Nanobody design against a DUF86 domain-containing protein

The target is a DUF86 domain-containing protein from Campylobacterota, possibly just one domain of it: MFKSNRDYKLYIEDIAFECKNIKKFIENITYGEFTENLEKVYAVAKAFENIGEAVKNIPKGLTENYPEIPWSEIAKMRDVLTHHYFGVDDKVLWDTLDEDFDEFEKAVNDMLSKLDNKS

The starting binder is a nanobody, numbered sequentially along its chain rather than by an antibody scheme: EVQLVESGGGLVQPGGSLRLSCAASGFTFRYWAMSWVRQAPGKGLEWVATISGISGDKYYVDSVKGRFTISRDNAKKSLYLQMNSLRAEDTAVYYCARNSGSSDDPRSGLNAEHRGQGTLVTVSS

Backbone model:
Amino acid sequence: MFKSNRDYKLYIEDIAFECKNIKKFIENITYGEFTENLEKVYAVAKAFENIGEAVKNIPKGLTENYPEIPWSEIAKMRDVLTHHYFGVDDKVLWDTLDEDFDEFEKAVNDMLSKLDNKS
Amino acid sequence: EVQLVESGGGLVQPGGSLRLSCAASGFTFRYWAMSWVRQAPGKGLEWVATISGISGDKYYVDSVKGRFTISRDNAKKSLYLQMNSLRAEDTAVYYCARNSGSSDDPRSGLNAEHRGQGTLVTVSS
Repeated sequence: MFKSNRDYKLYIEDIAFECKNIKKFIENITYGEFTENLEKVYAVAKAFENIGEAVKNIPKGLTENYPEIPWSEIAKMRDVLTHHYFGVDDKVLWDTLDEDFDEFEKAVNDMLSKLDNKS
Repeated sequence: EVQLVESGGGLVQPGGSLRLSCAASGFTFRYWAMSWVRQAPGKGLEWVATISGISGDKYYVDSVKGRFTISRDNAKKSLYLQMNSLRAEDTAVYYCARNSGSSDDPRSGLNAEHRGQGTLVTVSS
């Protein structure tokens, strides 16, 4: 099933918002501080879950323009981070927060800028 | 730059075993699904196996189930294929491939933009 152009732009905007939130939540803390702050762990996990769900709604024609981003693996993020039987894996969450996360955010913002400038 | 280098191929008798390796560089290995594909003499590419990046889920073509095991070591940025109970029809050049970022189909490694040079496996008496 295909979604309208306006519907998937909202999902891309949601992704950009969640990326910004994640960076705010982990600002100036270490892994040890992260794991000791359950509120931050759950906030980051929820943000990644929201990103994964939203990525599923981006047309492949758009994601194919960013071939260095692992969109399909990102879409599975909820299943990886919050196993039905285990709860949140804070090491996997933290290891995802690296320079590749910054490249993902840049790709999302670039995608949005092109949709805004489309004539 | 994405580089994939296969190794471990060779000549082996039917029923024997062989372990293939693929060294990956130029990308964050743990985020990417990886595949083995093969090309037998005079035939097209055939998908063999895929392993998901973060989840580690494994998928196999029916003809190799129970005989081949795909695995990965994310710390070493390496992909493996343990091949047991080898048959003459397994003779092929084996390629390591990085799956598409835009497809969740395990078989998308057949159309990968990034594939190594291959390693030859010959199963013969």

All structures and binding effects described here are computed predictions, and none has been measured.

The first step is T28F in the binder's CDR1, where the threonine lies against target D100 and hydrogen-bonds to it. For the binder carrying T28F, predicted association with the target is disfavored relative to the starting design, which remains the baseline. The variant cannot be placed reliably on the target. Phenylalanine has no hydroxyl to offer the aspartate, which may account for the loss.

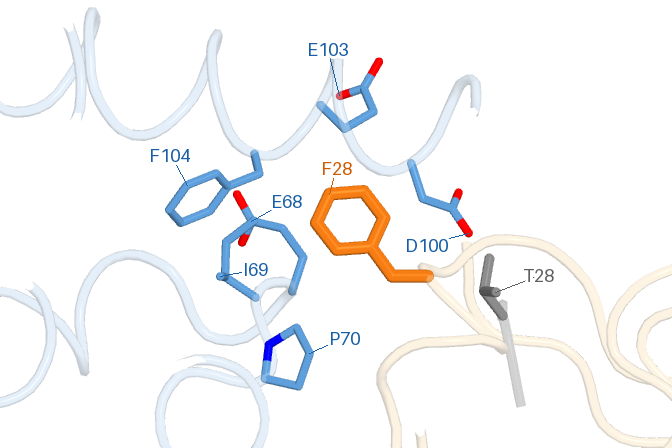
T28F near target P70, D100 and F104, with the old side chain in gray, the new one in orange and target residues in blue. Throughout, dashed lines are the polar contacts of just the one model drawn; the text follows the consensus of the predictions, so the two can differ.

The next step is W32V/D104E. Binder W32 in CDR1 rests on target loop residues E68, I69 and P70, while binder D104 in CDR3 only grazes target S72. With W32V/D104E, the binder is expected to bind less tightly, and the pair is dropped. No dependable pose emerges. Losing the broad tryptophan surface seems the likelier cause, though the two changes are not separated.

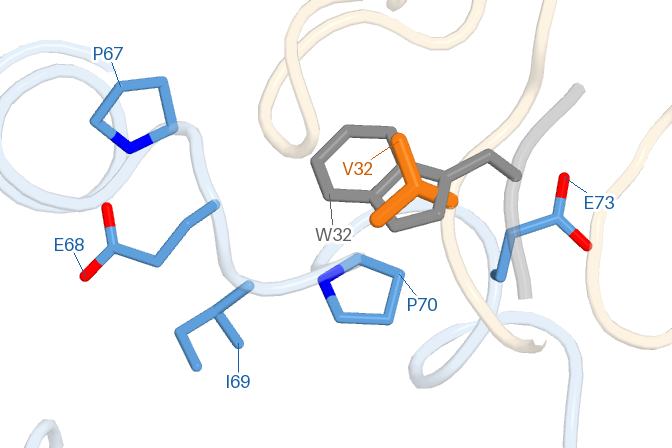
W32V beside target P67, E68, I69, P70 and E73.

Y31W changes a CDR1 tyrosine that touches target P70, T96 and D100. In the prediction, Y31W pushes binding upward, and it becomes the baseline. The tryptophan keeps those partners and adds target I74, F101 and F104, suggesting that its larger ring system reaches a hydrophobic patch between helices. Binder A33 now meets target E73, and binder I54 trades target V80 for I74. The gain comes despite losing binder T28's hydrogen bond to target D100 and binder R98's salt bridge to target E68.

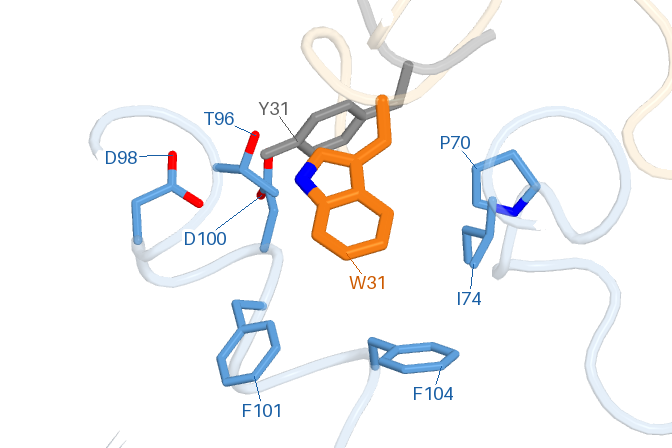
Y31W among target P70, I74, T96, D100, F101 and F104.

A33K/G101F alters two binder loops. A33 in CDR1 touches target E73, and G101 in CDR3 forms backbone hydrogen bonds with target W71 and S72. For this variant, modelled association is strongly disfavored relative to the baseline, so neither change is kept. Its placement is uncertain. Both changes put large side chains where small ones sit close to the target, so either could cause crowding.

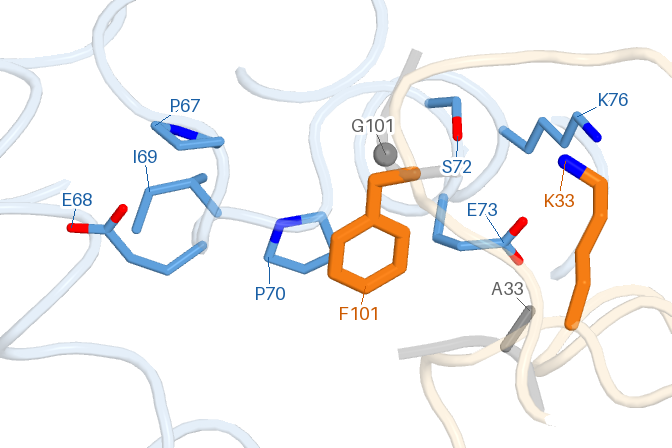
A33K/G101F with target P67 through P70, S72, E73 and K76.

W32F puts a smaller aromatic at the binder position that covers target E68, I69 and P70. With W32F, the binder is expected to bind far less tightly, and W32 stays. There is no trustworthy pose to inspect. Together with the earlier valine variant, this suggests that the loop needs the breadth or shape of an indole, beyond simple hydrophobicity.

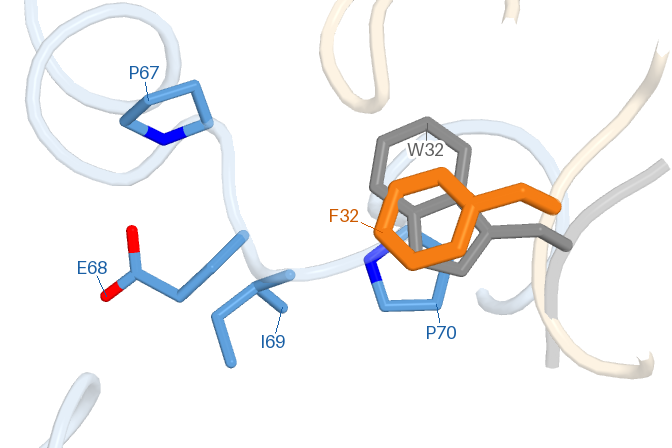
W32F next to target P67, E68, I69 and P70.

S100N changes a CDR3 serine that only brushes target S72. The change moves predicted binding upward and joins Y31W in the baseline. The asparagine has just as little contact with S72, so local contacts do not explain the gain. Farther away, binder T28 regains its hydrogen bond to target D100 and touches target E99, binder R30 settles against target D98, and binder I54 leaves target I74. An indirect effect on loop shape is possible.

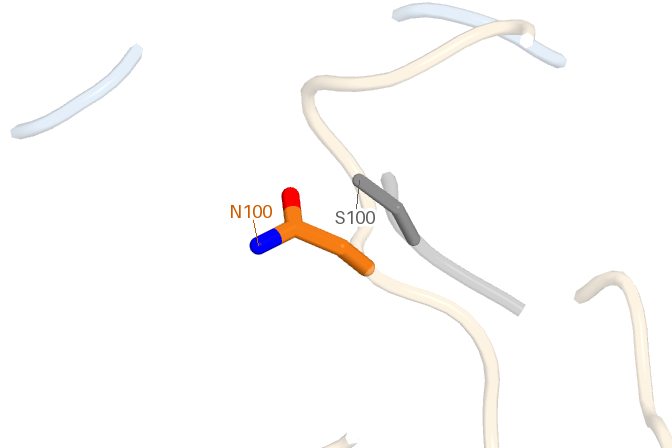
S100N, with no target residue near enough to be drawn.

W31N replaces the binder tryptophan that now contacts target P70, I74, M77, T96, D100, F101 and F104 and hydrogen-bonds to the T96 backbone. For the binder carrying W31N, computed association is disfavored, and the baseline holds. The asparagine hydrogen-bonds to target D100 but gives up the hydrophobic contacts. New polar links elsewhere, including a restored salt bridge from binder R98 to target E68, apparently do not make up the difference.

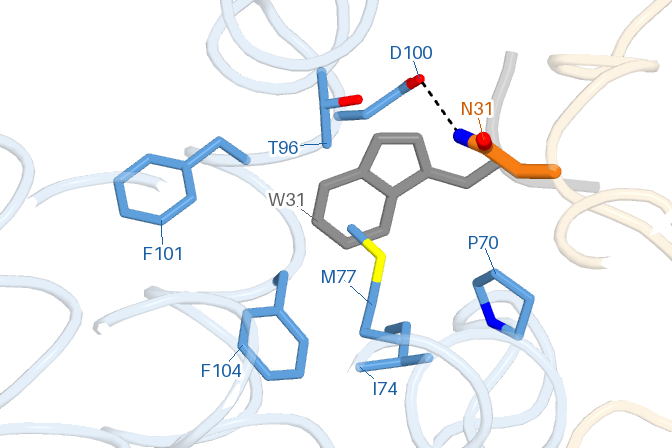
W31N among target P70, I74, M77, T96, D100, F101 and F104.

W31F swaps the same tryptophan, seated in the patch around target I74 and F101, for a single ring. With W31F, the binder is expected to bind much less tightly, and the change is discarded. The phenylalanine touches only target T96 and cannot donate the hydrogen bond. It fares worse than asparagine, so hydrophobicity alone is probably not what this site rewards.

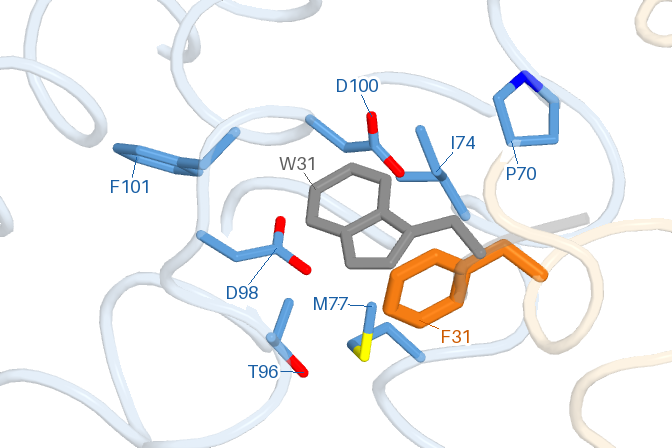
W31F with target P70, I74, M77, T96, D100 and F101.

S52E/S55N moves to CDR2, where binder S52 skims target E73 and binder S55 lies against target V80. The pair pushes computed binding sharply downward and is not carried forward. No reliable complex is obtained. A glutamate could be repelled by target E73, and an amide may suit the nonpolar V80 poorly, but their contributions cannot be told apart.

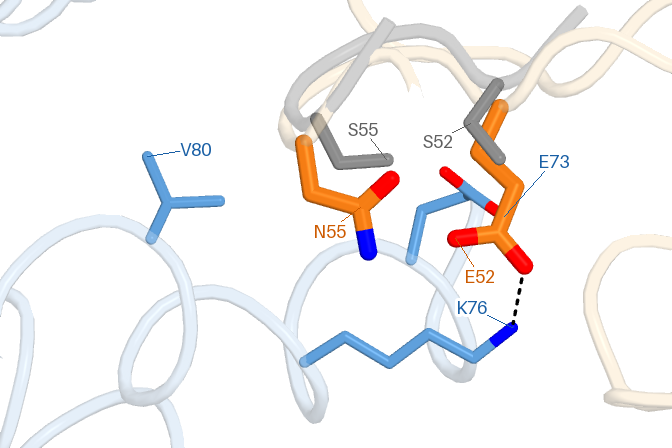
S52E/S55N near target E73, K76 and V80.

W31Y returns the original tyrosine to the binder position that fills the hydrophobic patch and bonds to target T96, this time with S100N present. Predicted association is strongly disfavored relative to the baseline, which keeps W31. The variant has no well-defined pose. The result supports a specific need for tryptophan and suggests that S100N cannot compensate for its absence.

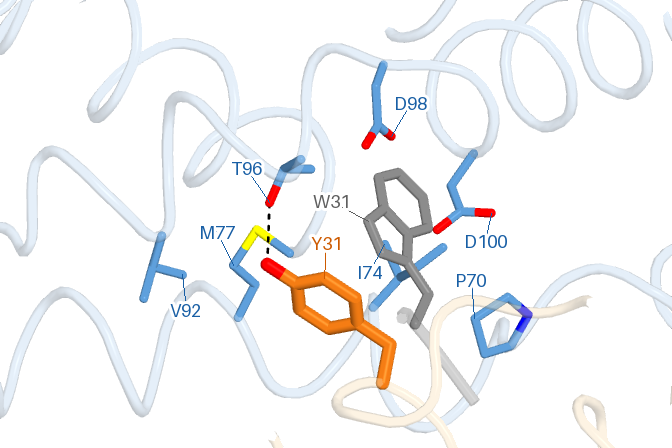
W31Y among target P70, I74, M77, V92, T96 and D100.

G101F now comes alone, replacing the CDR3 glycine whose backbone pairs with target W71 and S72. With G101F, the binder is expected to bind far less tightly, so the baseline is unchanged. Its new contacts cannot be assigned, but this change is evidently enough to do harm without A33K. A bulky ring probably keeps the two backbones from meeting.

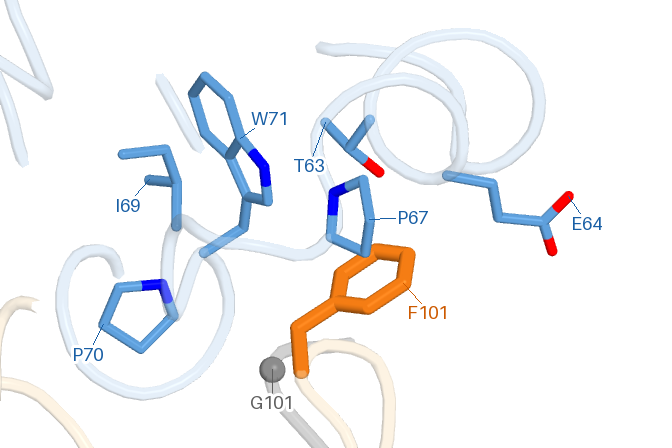
G101F beside target T63, E64, P67, I69, P70 and W71.

G53N adds a side chain to a CDR2 glycine whose backbone hydrogen-bonds to target E73. It drives modelled binding steeply downward and is set aside. The asparagine keeps that bond and adds both packing and a side-chain bond to E73, so local contacts do not explain the drop. Binder T28 loses contact with target E99, however, and binder R30 loses its packing against target D98 and its backbone bond to target D100. Glycine may allow a loop shape that seats the whole binder better.

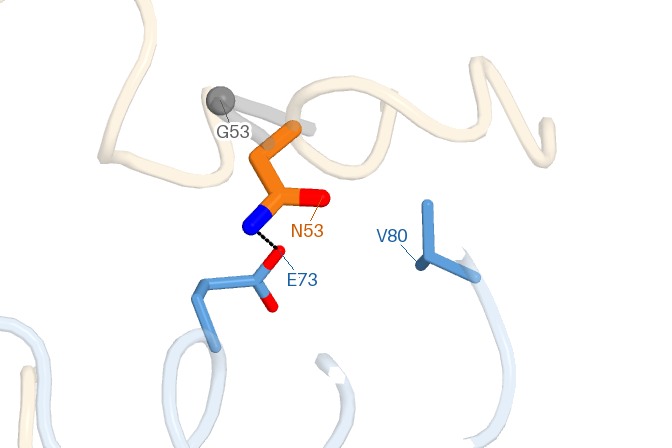
G53N with target E73 and V80.

R98Y/S103V changes two CDR3 residues: R98 has only glancing contact with target P67, and the backbone of S103 hydrogen-bonds to target S72. For the binder carrying both, predicted association is heavily disfavored, and both are dropped. The pose is too uncertain to show why. Either change might distort the loop that presents CDR3's backbone to the target.

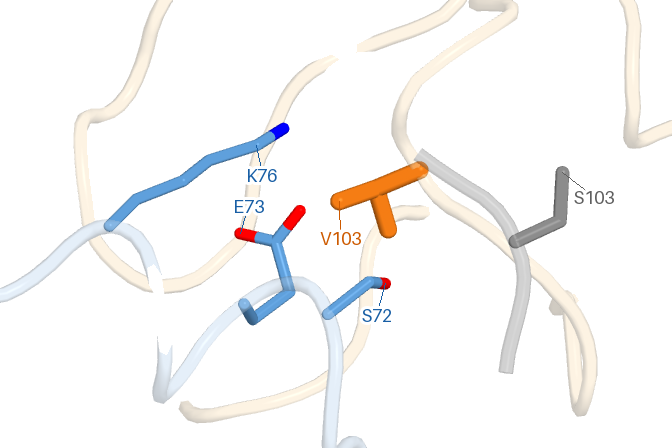
S103V near target S72, E73 and K76, with the variant laid onto the earlier design's pose.

W31R/S52Y replaces the binder tryptophan in the hydrophobic patch and the CDR2 serine at the edge of target E73. With this pair, the binder is expected to bind much less tightly, and the baseline stands. No convincing pose is found. A charged arginine is a plausible misfit given the other replacements of W31, although the added bulk at binder position 52 may also contribute.

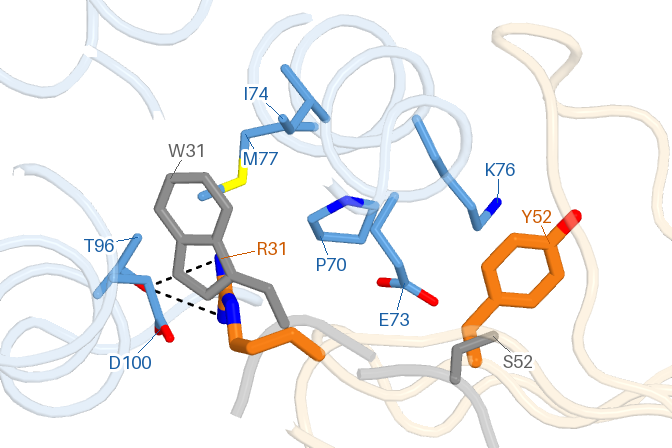
W31R/S52Y with target P70, E73, I74, K76, M77, T96 and D100.

S55F/G101S changes the CDR2 serine resting on target V80 and the CDR3 glycine paired with target W71 and S72. Together they push predicted binding strongly upward, and both enter the baseline. Binder F55 spreads across target M77, V80, L81 and V92, a nonpolar surface well suited to an aromatic ring. Binder S101 preserves the backbone bonds, touches target P67 and adds a hydrogen bond to the backbone of target I69, so a small polar side chain seems to fit where phenylalanine does not. Binder R30 and I54 lose packing against target D98 and E73, respectively. Both changes look useful, but neither is tested alone.

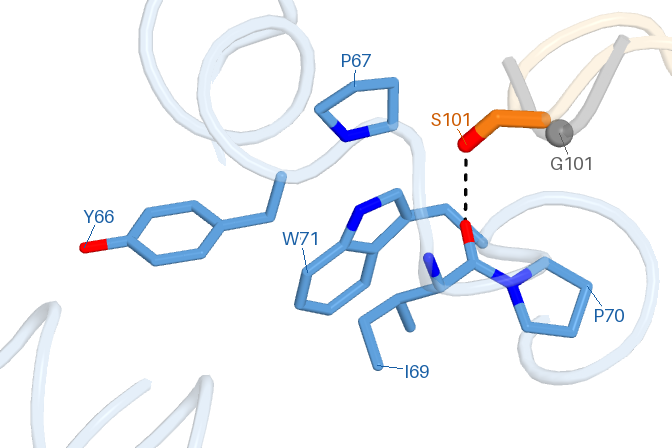
G101S beside target Y66, P67, I69, P70 and W71.

T28K replaces the CDR1 threonine that touches target E99 and D100 and hydrogen-bonds to the latter. For the binder carrying T28K, computed association is disfavored relative to the baseline, and T28 is retained. The lysine lies against both acids but forms no salt bridge and loses the hydrogen bond, while binder F55 and D57 gain contacts with target H83. As with T28F, the missing hydroxyl is a likely cause, and opposite charge nearby appears to be no substitute.

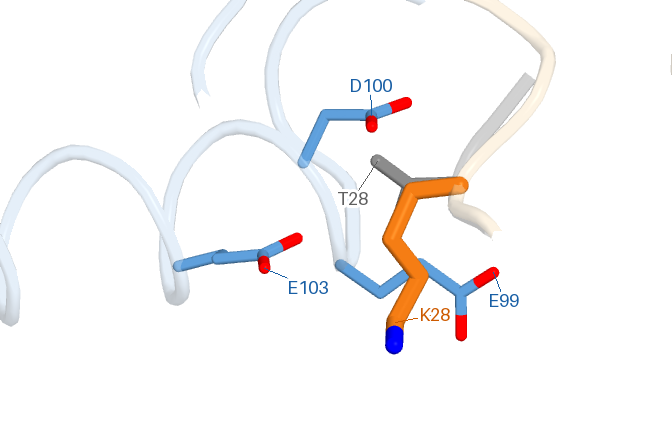
T28K near target E99, D100 and E103.

R30T/G53Y alters CDR1 and CDR2. Binder R30 forms salt bridges with target D95 and D98 and hydrogen bonds with target D95 and D100, while the backbone of binder G53 bonds to target E73. With R30T/G53Y, the binder is expected to bind far less tightly, and neither change is kept. The variant cannot be positioned with confidence. Threonine cannot form the salt bridges, and tyrosine may disturb CDR2 as asparagine seems to, so either could be responsible.

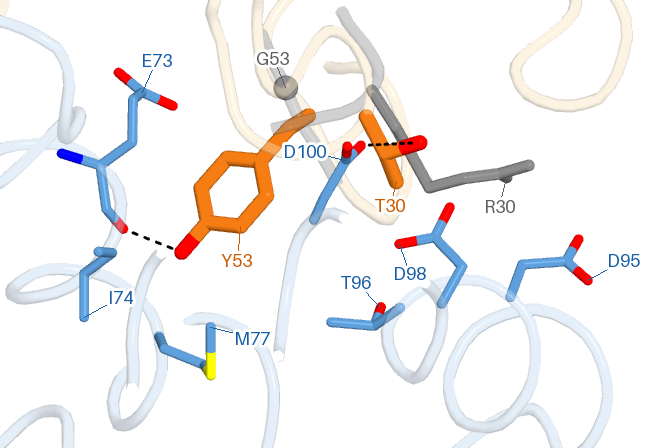
R30T/G53Y with target E73, I74, M77, D95, T96, D98 and D100.

The best design overall carries Y31W/S55F/S100N/G101S and is predicted to bind far better than the start, with a confidently modelled interface. Its sequence is: EVQLVESGGGLVQPGGSLRLSCAASGFTFRWWAMSWVRQAPGKGLEWVATISGIFGDKYYVDSVKGRFTISRDNAKKSLYLQMNSLRAEDTAVYYCARNNSSSDDPRSGLNAEHRGQGTLVTVSS

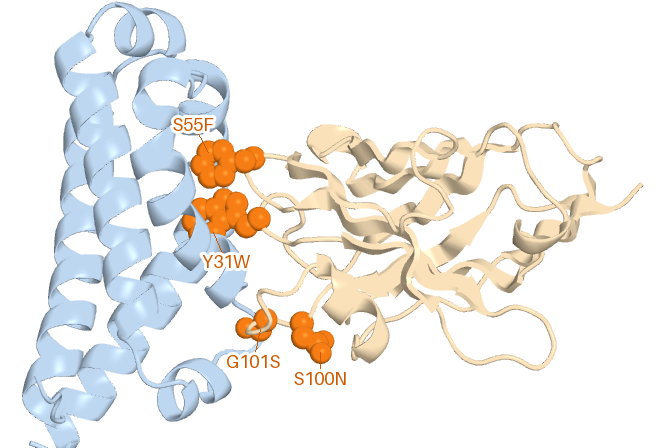
The final complex, with the target in pale blue, the binder in pale orange and the side chains that differ from the start as orange spheres.

The predictions favor a binder that sets aromatic side chains on three parts of this target. Binder position 31 needs tryptophan, which reaches target P70, I74, F101 and F104 while bonding to the T96 backbone. Position 32 also favors tryptophan, over the target loop from E68 to P70. Phenylalanine at position 55 covers target M77, V80, L81 and V92, although its benefit is seen only together with G101S.

Around these, the predictions favor closely fitted polar contacts. Binder T28 offers a hydroxyl to target D100, binder R30 pairs with target D95 and D98, and the binder's framework K77, never varied, pairs with target E99. In CDR3, a small residue at 101, serine in the best design, lets the backbone meet target W71 and S72, with binder S103 adding another backbone bond. Asparagine is preferred to serine at binder position 100, for reasons the contacts leave unclear.

The predictions argue against smaller aromatics in place of either tryptophan, a bulky ring at binder position 101, and replacing binder T28 or G53. Larger residues at binder positions 33 and 52 are also suspect, though they are tried only alongside other changes.